# Editing a nanobody against an Aromatoleum helix-turn-helix regulator

The target is a helix-turn-helix transcriptional regulator from Aromatoleum, and the sequence used here may be just one domain of it.

Target sequence: MDTAMHEAATSKVITLSPQAEAAIVFWSAPMDSMHTAQTVCAVTGMAFNTLTNWRSQGEGPKSVRRGGRAYYRKSDVLAWMQGE

The site includes a helical stretch from A20 to S28, the end of another helix and its following loop at C41 to M46, the helical residue W54, and the C-terminal region from L78 to E84. The binder is a 122-residue nanobody, numbered sequentially along its chain.

Starting design: QVQLQESGGGSVQPGGSLTLSCAASGYTYNILIMGWFRQAPGKENEGVAAIYVSTGLTTYADSVKGRFTISRDNAKDTVYLRMNSLKPEDTAIYYCASEIRSRSRPYARLYWGQGTQVTVSS

Here is the predicted structure of the unmutated complex.
Amino acid sequence: MDTAMHEAATSKVITLSPQAEAAIVFWSAPMDSMHTAQTVCAVTGMAFNTLTNWRSQGEGPKSVRRGGRAYYRKSDVLAWMQGE
Amino acid sequence: QVQLQESGGGSVQPGGSLTLSCAASGYTYNILIMGWFRQAPGKENEGVAAIYVSTGLTTYADSVKGRFTISRDNAKDTVYLRMNSLKPEDTAIYYCASEIRSRSRPYARLYWGQGTQVTVSS
Repeated sequence: MDTAMHEAATSKVITLSPQAEAAIVFWSAPMDSMHTAQTVCAVTGMAFNTLTNWRSQGEGPKSVRRGGRAYYRKSDVLAWMQGE
Repeated sequence: QVQLQESGGGSVQPGGSLTLSCAASGYTYNILIMGWFRQAPGKENEGVAAIYVSTGLTTYADSVKGRFTISRDNAKDTVYLRMNSLKPEDTAIYYCASEIRSRSRPYARLYWGQGTQVTVSS
């Protein structure tokens, strides 16, 4: 059954977006995992420029700097999406 | 307003089966993702399974692959988690969760159900 379900899914002509892939992979990641702005945009549906402008204004999901780049913890992204 | 209502939890013996359901209501635009998280005592919350609504793409935690199946009735805003071959380590509170857009925000909000207990013990 698992093989048949997998084969059926792969035999259909389905157009998969990179955003859908990134968003669903985020779901199964560990709660303390660190993610890029690109992944956060895929998860939240937010435009990249909106996320970066909000970060510069102190808005949006909590971020941490590492080597000059902003990273986002899964738990912080989920909390922000929940409205905390 | 948006509500996620879970049902189907309970107690079963190892090897048993349960099916959880989660119905979404009160949203005003579209659902992006529906799925399940679980939290066992003393453990971190973990994503169990999810479905990306527009494409039907699914994901599963490695610990449940081959035993759990997520499905969605597209005519109803309800997802199901069919859990087979249950093990004591599957004991947890299972939470339905959904990412839902509205026209008034440039991002999806995350909504949670109240949680339903699943207990697997002899």

Every structure and outcome described here is computed, and none is measured. Each round makes one edit to the running best, initially the starting design, and is compared with it.

## Round 1: T55S

Binder T55, in CDR2, rests against target L16, and serine removes its methyl group. The edit is predicted to diminish binding sharply. S55 touches target T15 instead, while binder Y52 and L110 pick up target I24 and W27. The lost methyl may matter, but these contacts do not explain so large a drop.

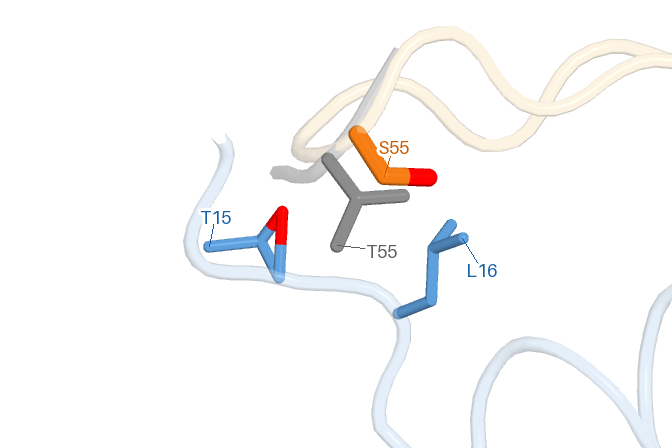
T55S beside target T15 and L16, with the old side chain in gray, the new one in orange and target residues in blue. Each close-up shows one of several predicted models, with close polar atoms joined by dashes; a bond that most other predictions lack is treated as absent in the text.

## Round 2: I51A

Binder I51, in CDR2, only grazes target I24. With alanine here, the design comes out far behind in the prediction. A51 makes no lasting target contact, although binder R109 gains target E84 and L110 gains W27. Isoleucine at this position usually packs into the nanobody's own core, so it may be supporting CDR2.

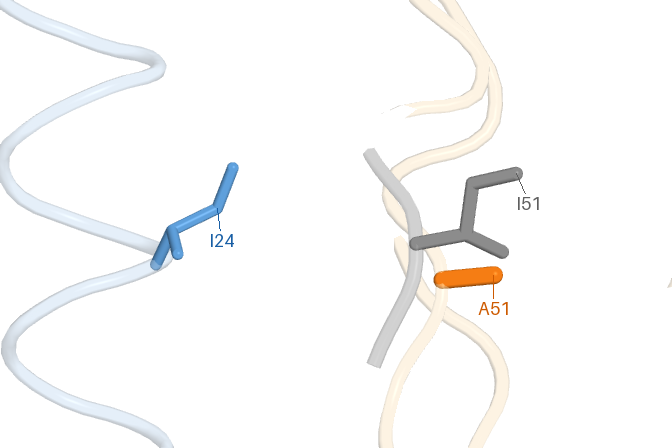
I51A with target I24.

## Round 3: G35S

Binder G35, assigned to CDR1, makes marginal contact with target W27. Serine makes the modelled interface deteriorate badly. S35 also just brushes W27, but binder A50 and A97 lose their packing on that ring, and Y52 shifts from target A20 toward I24, hydrogen bonding to the backbone of A23 and I24. Even a small side chain seems to disturb how W27 is seated.

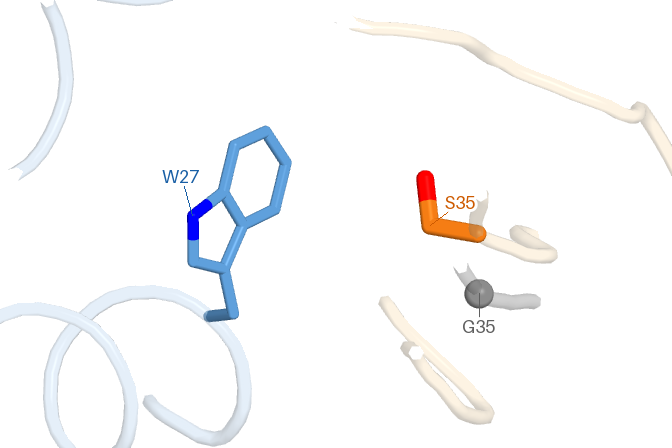
G35S with target W27.

## Round 4: R109N

Binder R109, in CDR3, hydrogen bonds to the backbone of target M81 and Q82. The asparagine variant is much less likely to bind, by the model. N109 keeps only the M81 bond, and binder Y107 loses target T44. A shift in how CDR3 sits may contribute, though the contacts leave the cause uncertain.

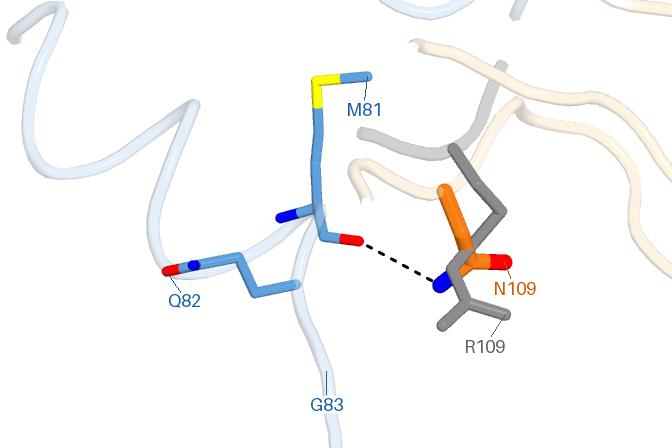
R109N with target M81, Q82 and G83.

## Round 5: L32R

Binder L32, in CDR1, has no consistent contact with the target. Arginine is predicted to boost binding, and this design becomes the running best. R32 hydrogen bonds to the backbone of target A42 and V43. Binder E99 also gains V43, while Y107 loses T44. Carbonyls at the end of a helix often lack partners within it, so a long, positively charged hydrogen bond donor plausibly suits this spot.

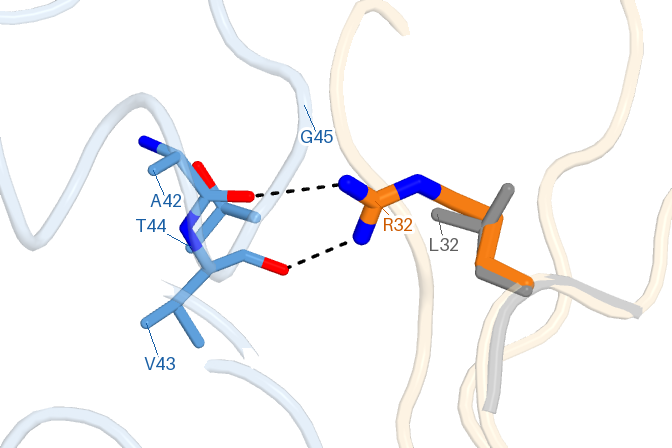
L32R with target A42, V43, T44 and G45.

## Round 6: E99I

Binder E99, in CDR3, lies against target V43 and M81. With isoleucine, the modelled interface improves, and the running best now carries both L32R and E99I. I99 packs against target W27 and M81. Binder Y52 gains target I24 as A50 loses it, and R101 gives up its bond to the G45 backbone. The likely benefit is that a hydrocarbon replaces a charge among nonpolar side chains, where shedding water is costly for glutamate.

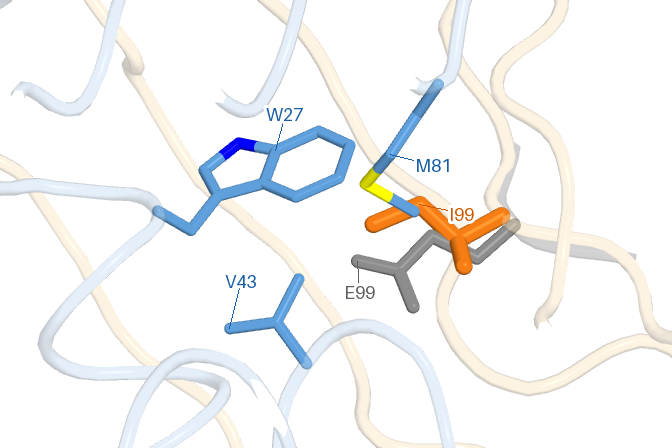
E99I with target W27, V43 and M81.

## Round 7: T59F

In the running best, binder T59 in CDR2 touches target I24 and W27 and hydrogen bonds to S28 and the I24 backbone. Phenylalanine is predicted to be very harmful. F59 lies against I24, V25 and S28, without the hydrogen bonds or the W27 contact. A bulky ring probably cannot replace a small hydroxyl fitted against this helix.

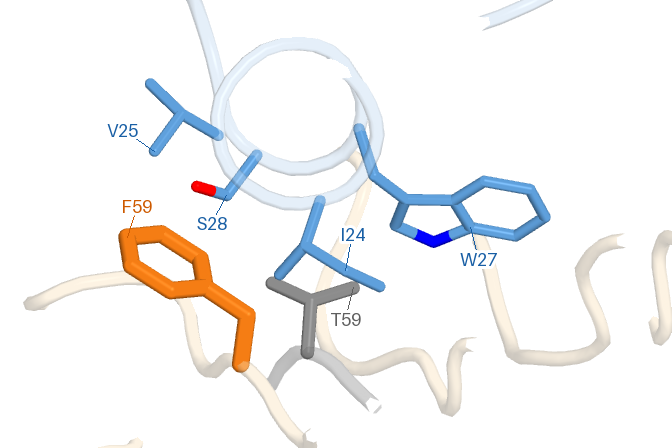
T59F with target I24, V25, W27 and S28.

## Round 8: R109N

This edit now goes into the design carrying R32 and I99, where binder R109 bonds to the backbone of target M81 and Q82 and touches E84. The prediction is essentially unchanged, and the running best keeps arginine. N109 retains the M81 bond and rests against G83. The contrast with round 4 suggests that the two adopted edits make the interface less dependent on this side chain.

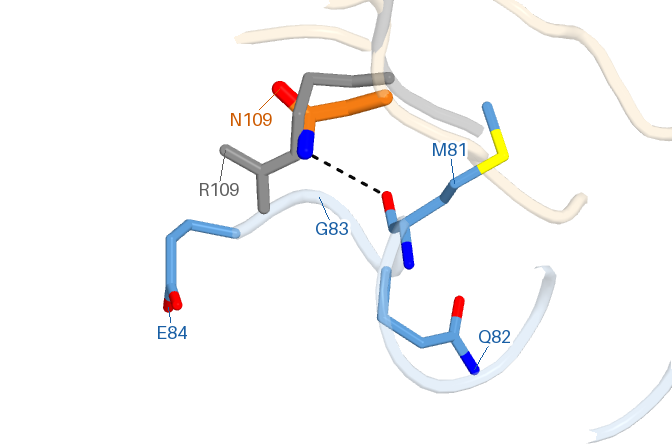
R109N with target M81, Q82, G83 and E84.

## Round 9: Y107G

Binder Y107, in CDR3, sits against target M46, W54 and W80, and glycine removes its whole side chain. The variant comes out behind in the prediction. G107 only skims target T44 and M46, and binder R109 loses its bond to the Q82 backbone. The tyrosine ring probably covers this methionine and tryptophan patch and helps steady the loop.

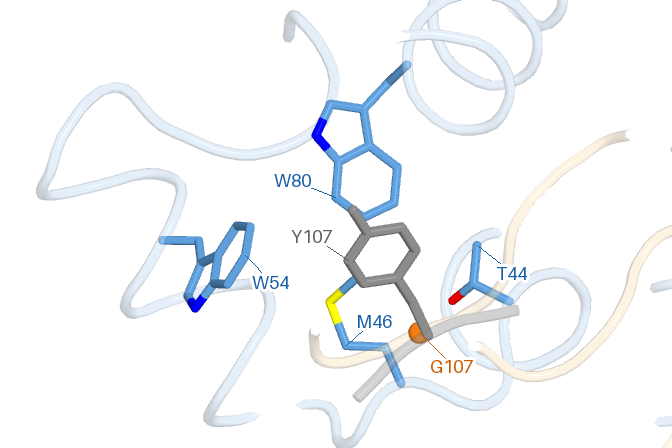
Y107G with target T44, M46, W54 and W80.

## Round 10: A50M

Binder A50, in CDR2, packs against target W27. Methionine is predicted to diminish binding severely. The model finds no reliable arrangement for the complex, so new contacts cannot be read. The longer side chain likely claims space that W27 needs.

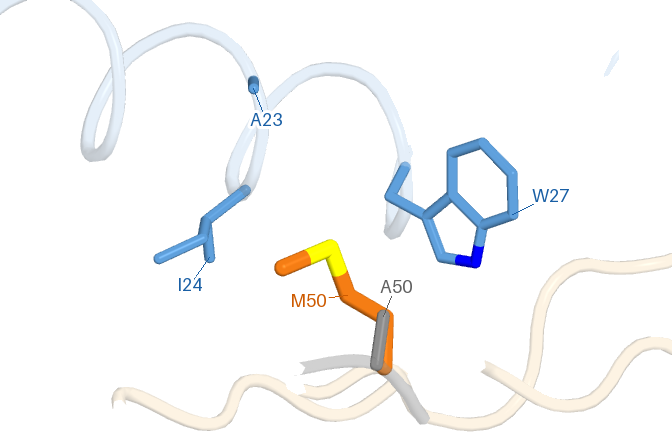
A50M with target A23, I24 and W27.

## Round 11: R109Y

Tyrosine replaces binder R109, which contacts target M81, Q82 and E84. The modelled interface deteriorates. Y109 keeps only a glancing contact with M81. Since asparagine is tolerated in this same background, the lost charge is unlikely to be the whole cause, and a rigid ring may fit poorly beside the target's tail.

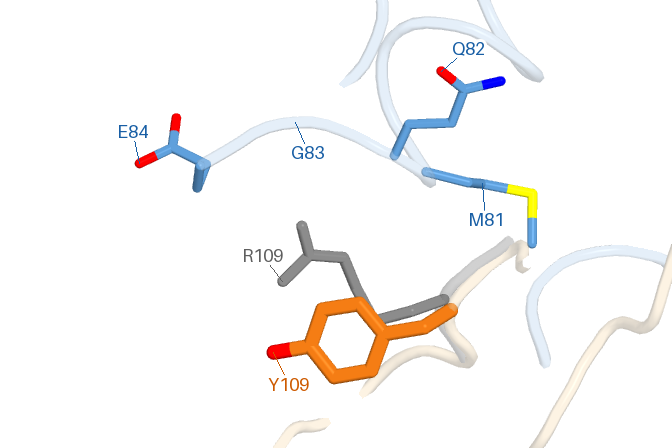
R109Y with target M81, Q82, G83 and E84.

## Round 12: T59M

Methionine takes the place of binder T59, which touches target W27 and hydrogen bonds to I24 and S28. This design is less likely to bind, by the model. M59 packs against all of these residues but forms no hydrogen bond. Both replacements at 59 point to the value of the hydroxyl, and methionine's flexibility may explain why it costs less than phenylalanine.

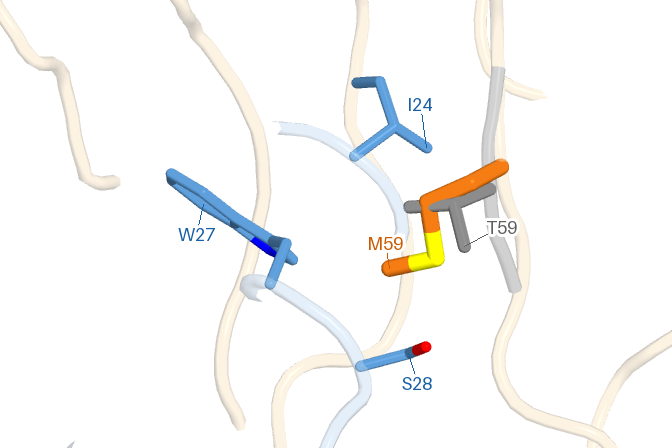
T59M with target I24, W27 and S28.

## Round 13: Y111W

Binder Y111, in CDR3, makes no persistent target contact. Tryptophan is predicted to be harmless but brings no gain, so it is not carried forward. W111 does not engage the target either, which probably explains the indifference to a larger ring.

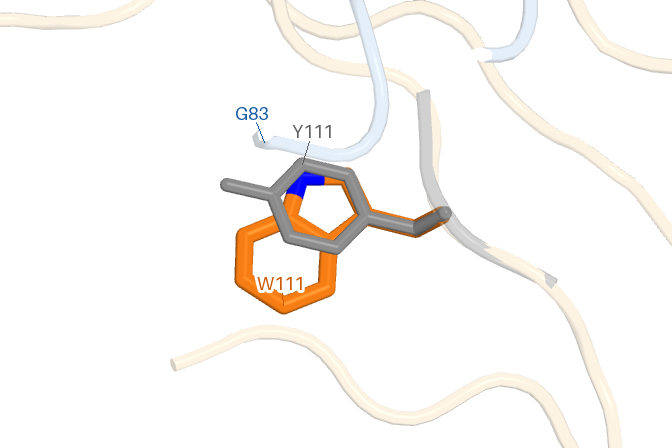
Y111W with target G83.

## Round 14: R109L

Leucine removes the polar group of binder R109, which bonds to the backbone of target M81 and Q82 and touches E84. The variant comes out about level in the prediction, and arginine stays. L109 rests against target G83 without those bonds, and binder Y52 loses target I24. The hydrogen bonds from 109 therefore seem dispensable in this background, and the penalty for tyrosine more likely reflects shape.

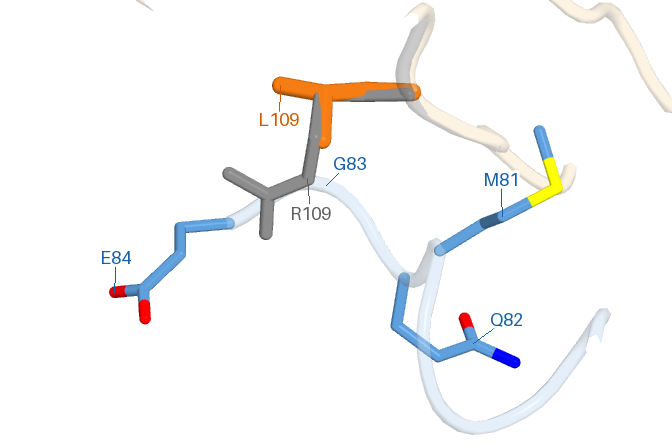
R109L with target M81, Q82, G83 and E84.

## Round 15: I99R

Binder I99 packs against target W27 and M81. Arginine here is predicted to be highly harmful, and the complex no longer settles into a dependable pose. Glutamate and arginine both trail isoleucine, suggesting that this nonpolar spot disfavors either charge. Arginine's length may add crowding.

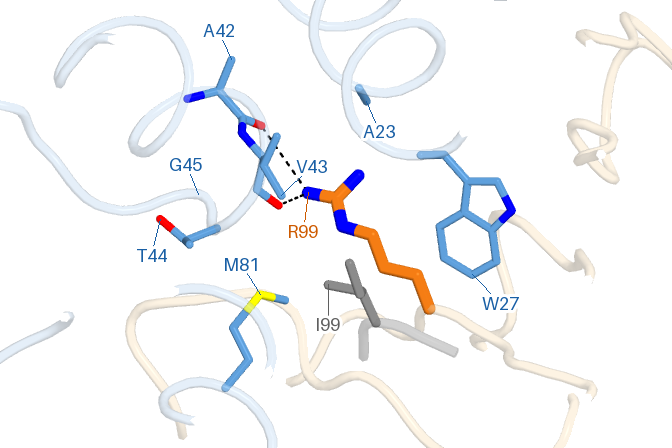
I99R with target A23, W27, A42, V43, T44, G45 and M81.

## Round 16: L57F

Binder L57, in CDR2, lies along target A20, E21 and I24. Phenylalanine puts the design behind in the prediction. F57 touches L16 and A20, giving up E21 and I24. Leucine's branched shape appears to follow this helix face better than a flat ring does.

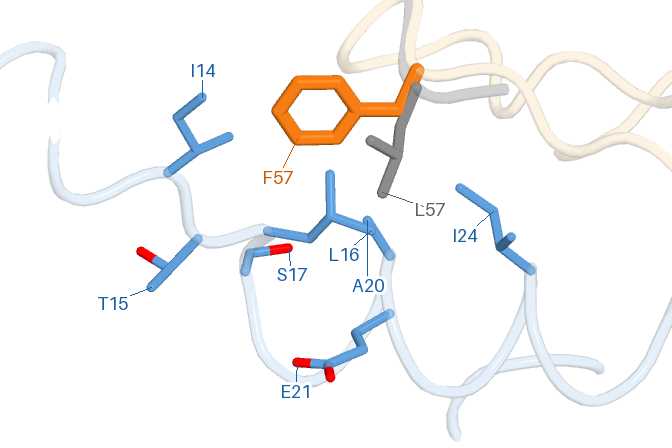
L57F with target I14, T15, L16, S17, A20, E21 and I24.

## Round 17: A97Y

Binder A97, at the base of CDR3, touches target W27. With tyrosine, the design is far less likely to bind, by the model, and no trustworthy placement emerges. As at binder positions 35 and 50, the added bulk probably intrudes on the space for W27.

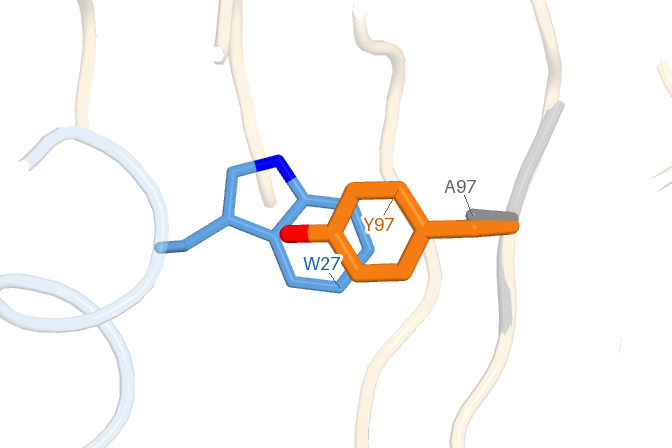
A97Y with target W27, the variant overlaid on the earlier design's pose.

## Round 18: Y52G

Binder Y52, in CDR2, covers target A20, A23 and I24. Glycine leaves predicted binding about the same, and the running best retains tyrosine. G52 hardly reaches I24, but binder I33 gains target I24 and L57 gains L16, while R32 loses its bond to V43. Neighboring side chains may compensate for the missing ring, a reminder that a broad contact need not be essential.

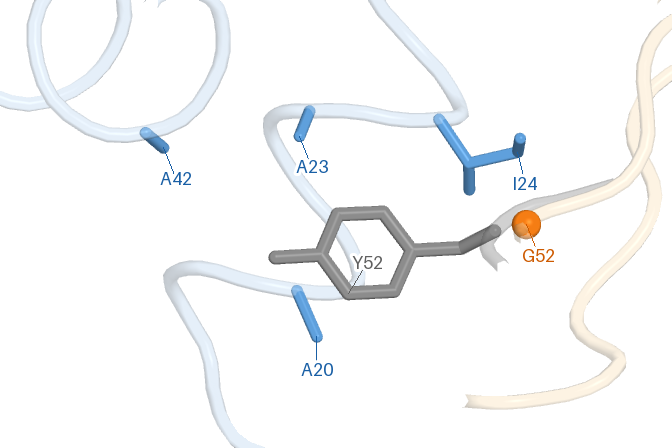
Y52G with target A20, A23, I24 and A42.

## Round 19: Y107L

Leucine replaces binder Y107 against target M46, W54 and W80. The modelled interface deteriorates greatly. L107 still touches the same residues, but binder P106 loses W54. The patch may prefer an aromatic ring, though the contacts do not explain why leucine fares worse than glycine.

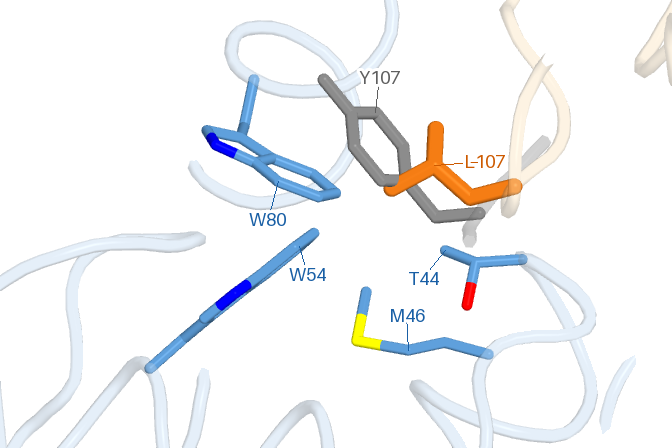
Y107L with target T44, M46, W54 and W80.

## The final design

The overall best is the design from round 6, carrying L32R and E99I. It comes out far ahead of the start in the prediction, and its interface is modelled with confidence.

Final design: QVQLQESGGGSVQPGGSLTLSCAASGYTYNIRIMGWFRQAPGKENEGVAAIYVSTGLTTYADSVKGRFTISRDNAKDTVYLRMNSLKPEDTAIYYCASIIRSRSRPYARLYWGQGTQVTVSS

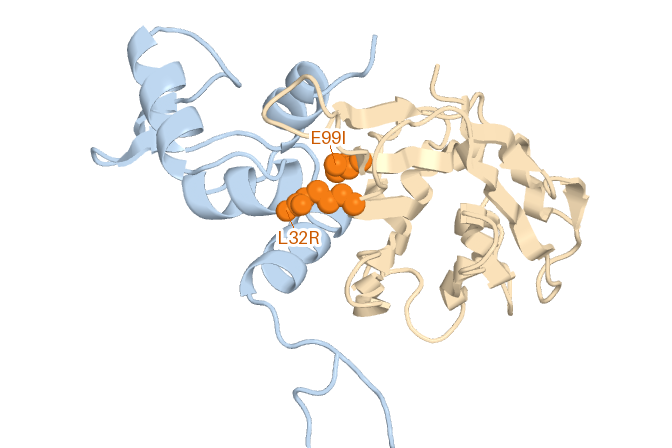
The whole final complex, with the target in pale blue, the binder in pale orange and side chains that differ from the start as orange spheres.

## What this target wants from a binder

The predictions favor an interface built around target W27, which meets binder I33, F37, A50, T59, A97 and I99. They favor leaving room for this ring with G35, A50 and A97, since enlarging any of them is predicted to be very harmful. At binder 99, between target W27 and M81, they prefer a nonpolar side chain such as isoleucine to either charge.

Polar groups are favored where they have specific partners: binder R32 at the backbone of target A42 and V43, and binder T59 at S28 and the I24 backbone. Binder Y107 is preferred on the target's M46, W54 and W80 patch, and binder L57 along the helix from A20 to I24. The model also favors keeping binder I51 and T55, for less certain reasons. Binder A108 and L110 pair backbone to backbone with target T44 and M81, though neither is tested by an edit.

In the final background, the model tolerates glycine at binder 52, tryptophan at 111, and asparagine or leucine at 109. It disfavors bulk around target W27, charge at binder 99, loss of the hydroxyl at 59 or the ring at 107, and the aromatic replacements tried at 57 and 109.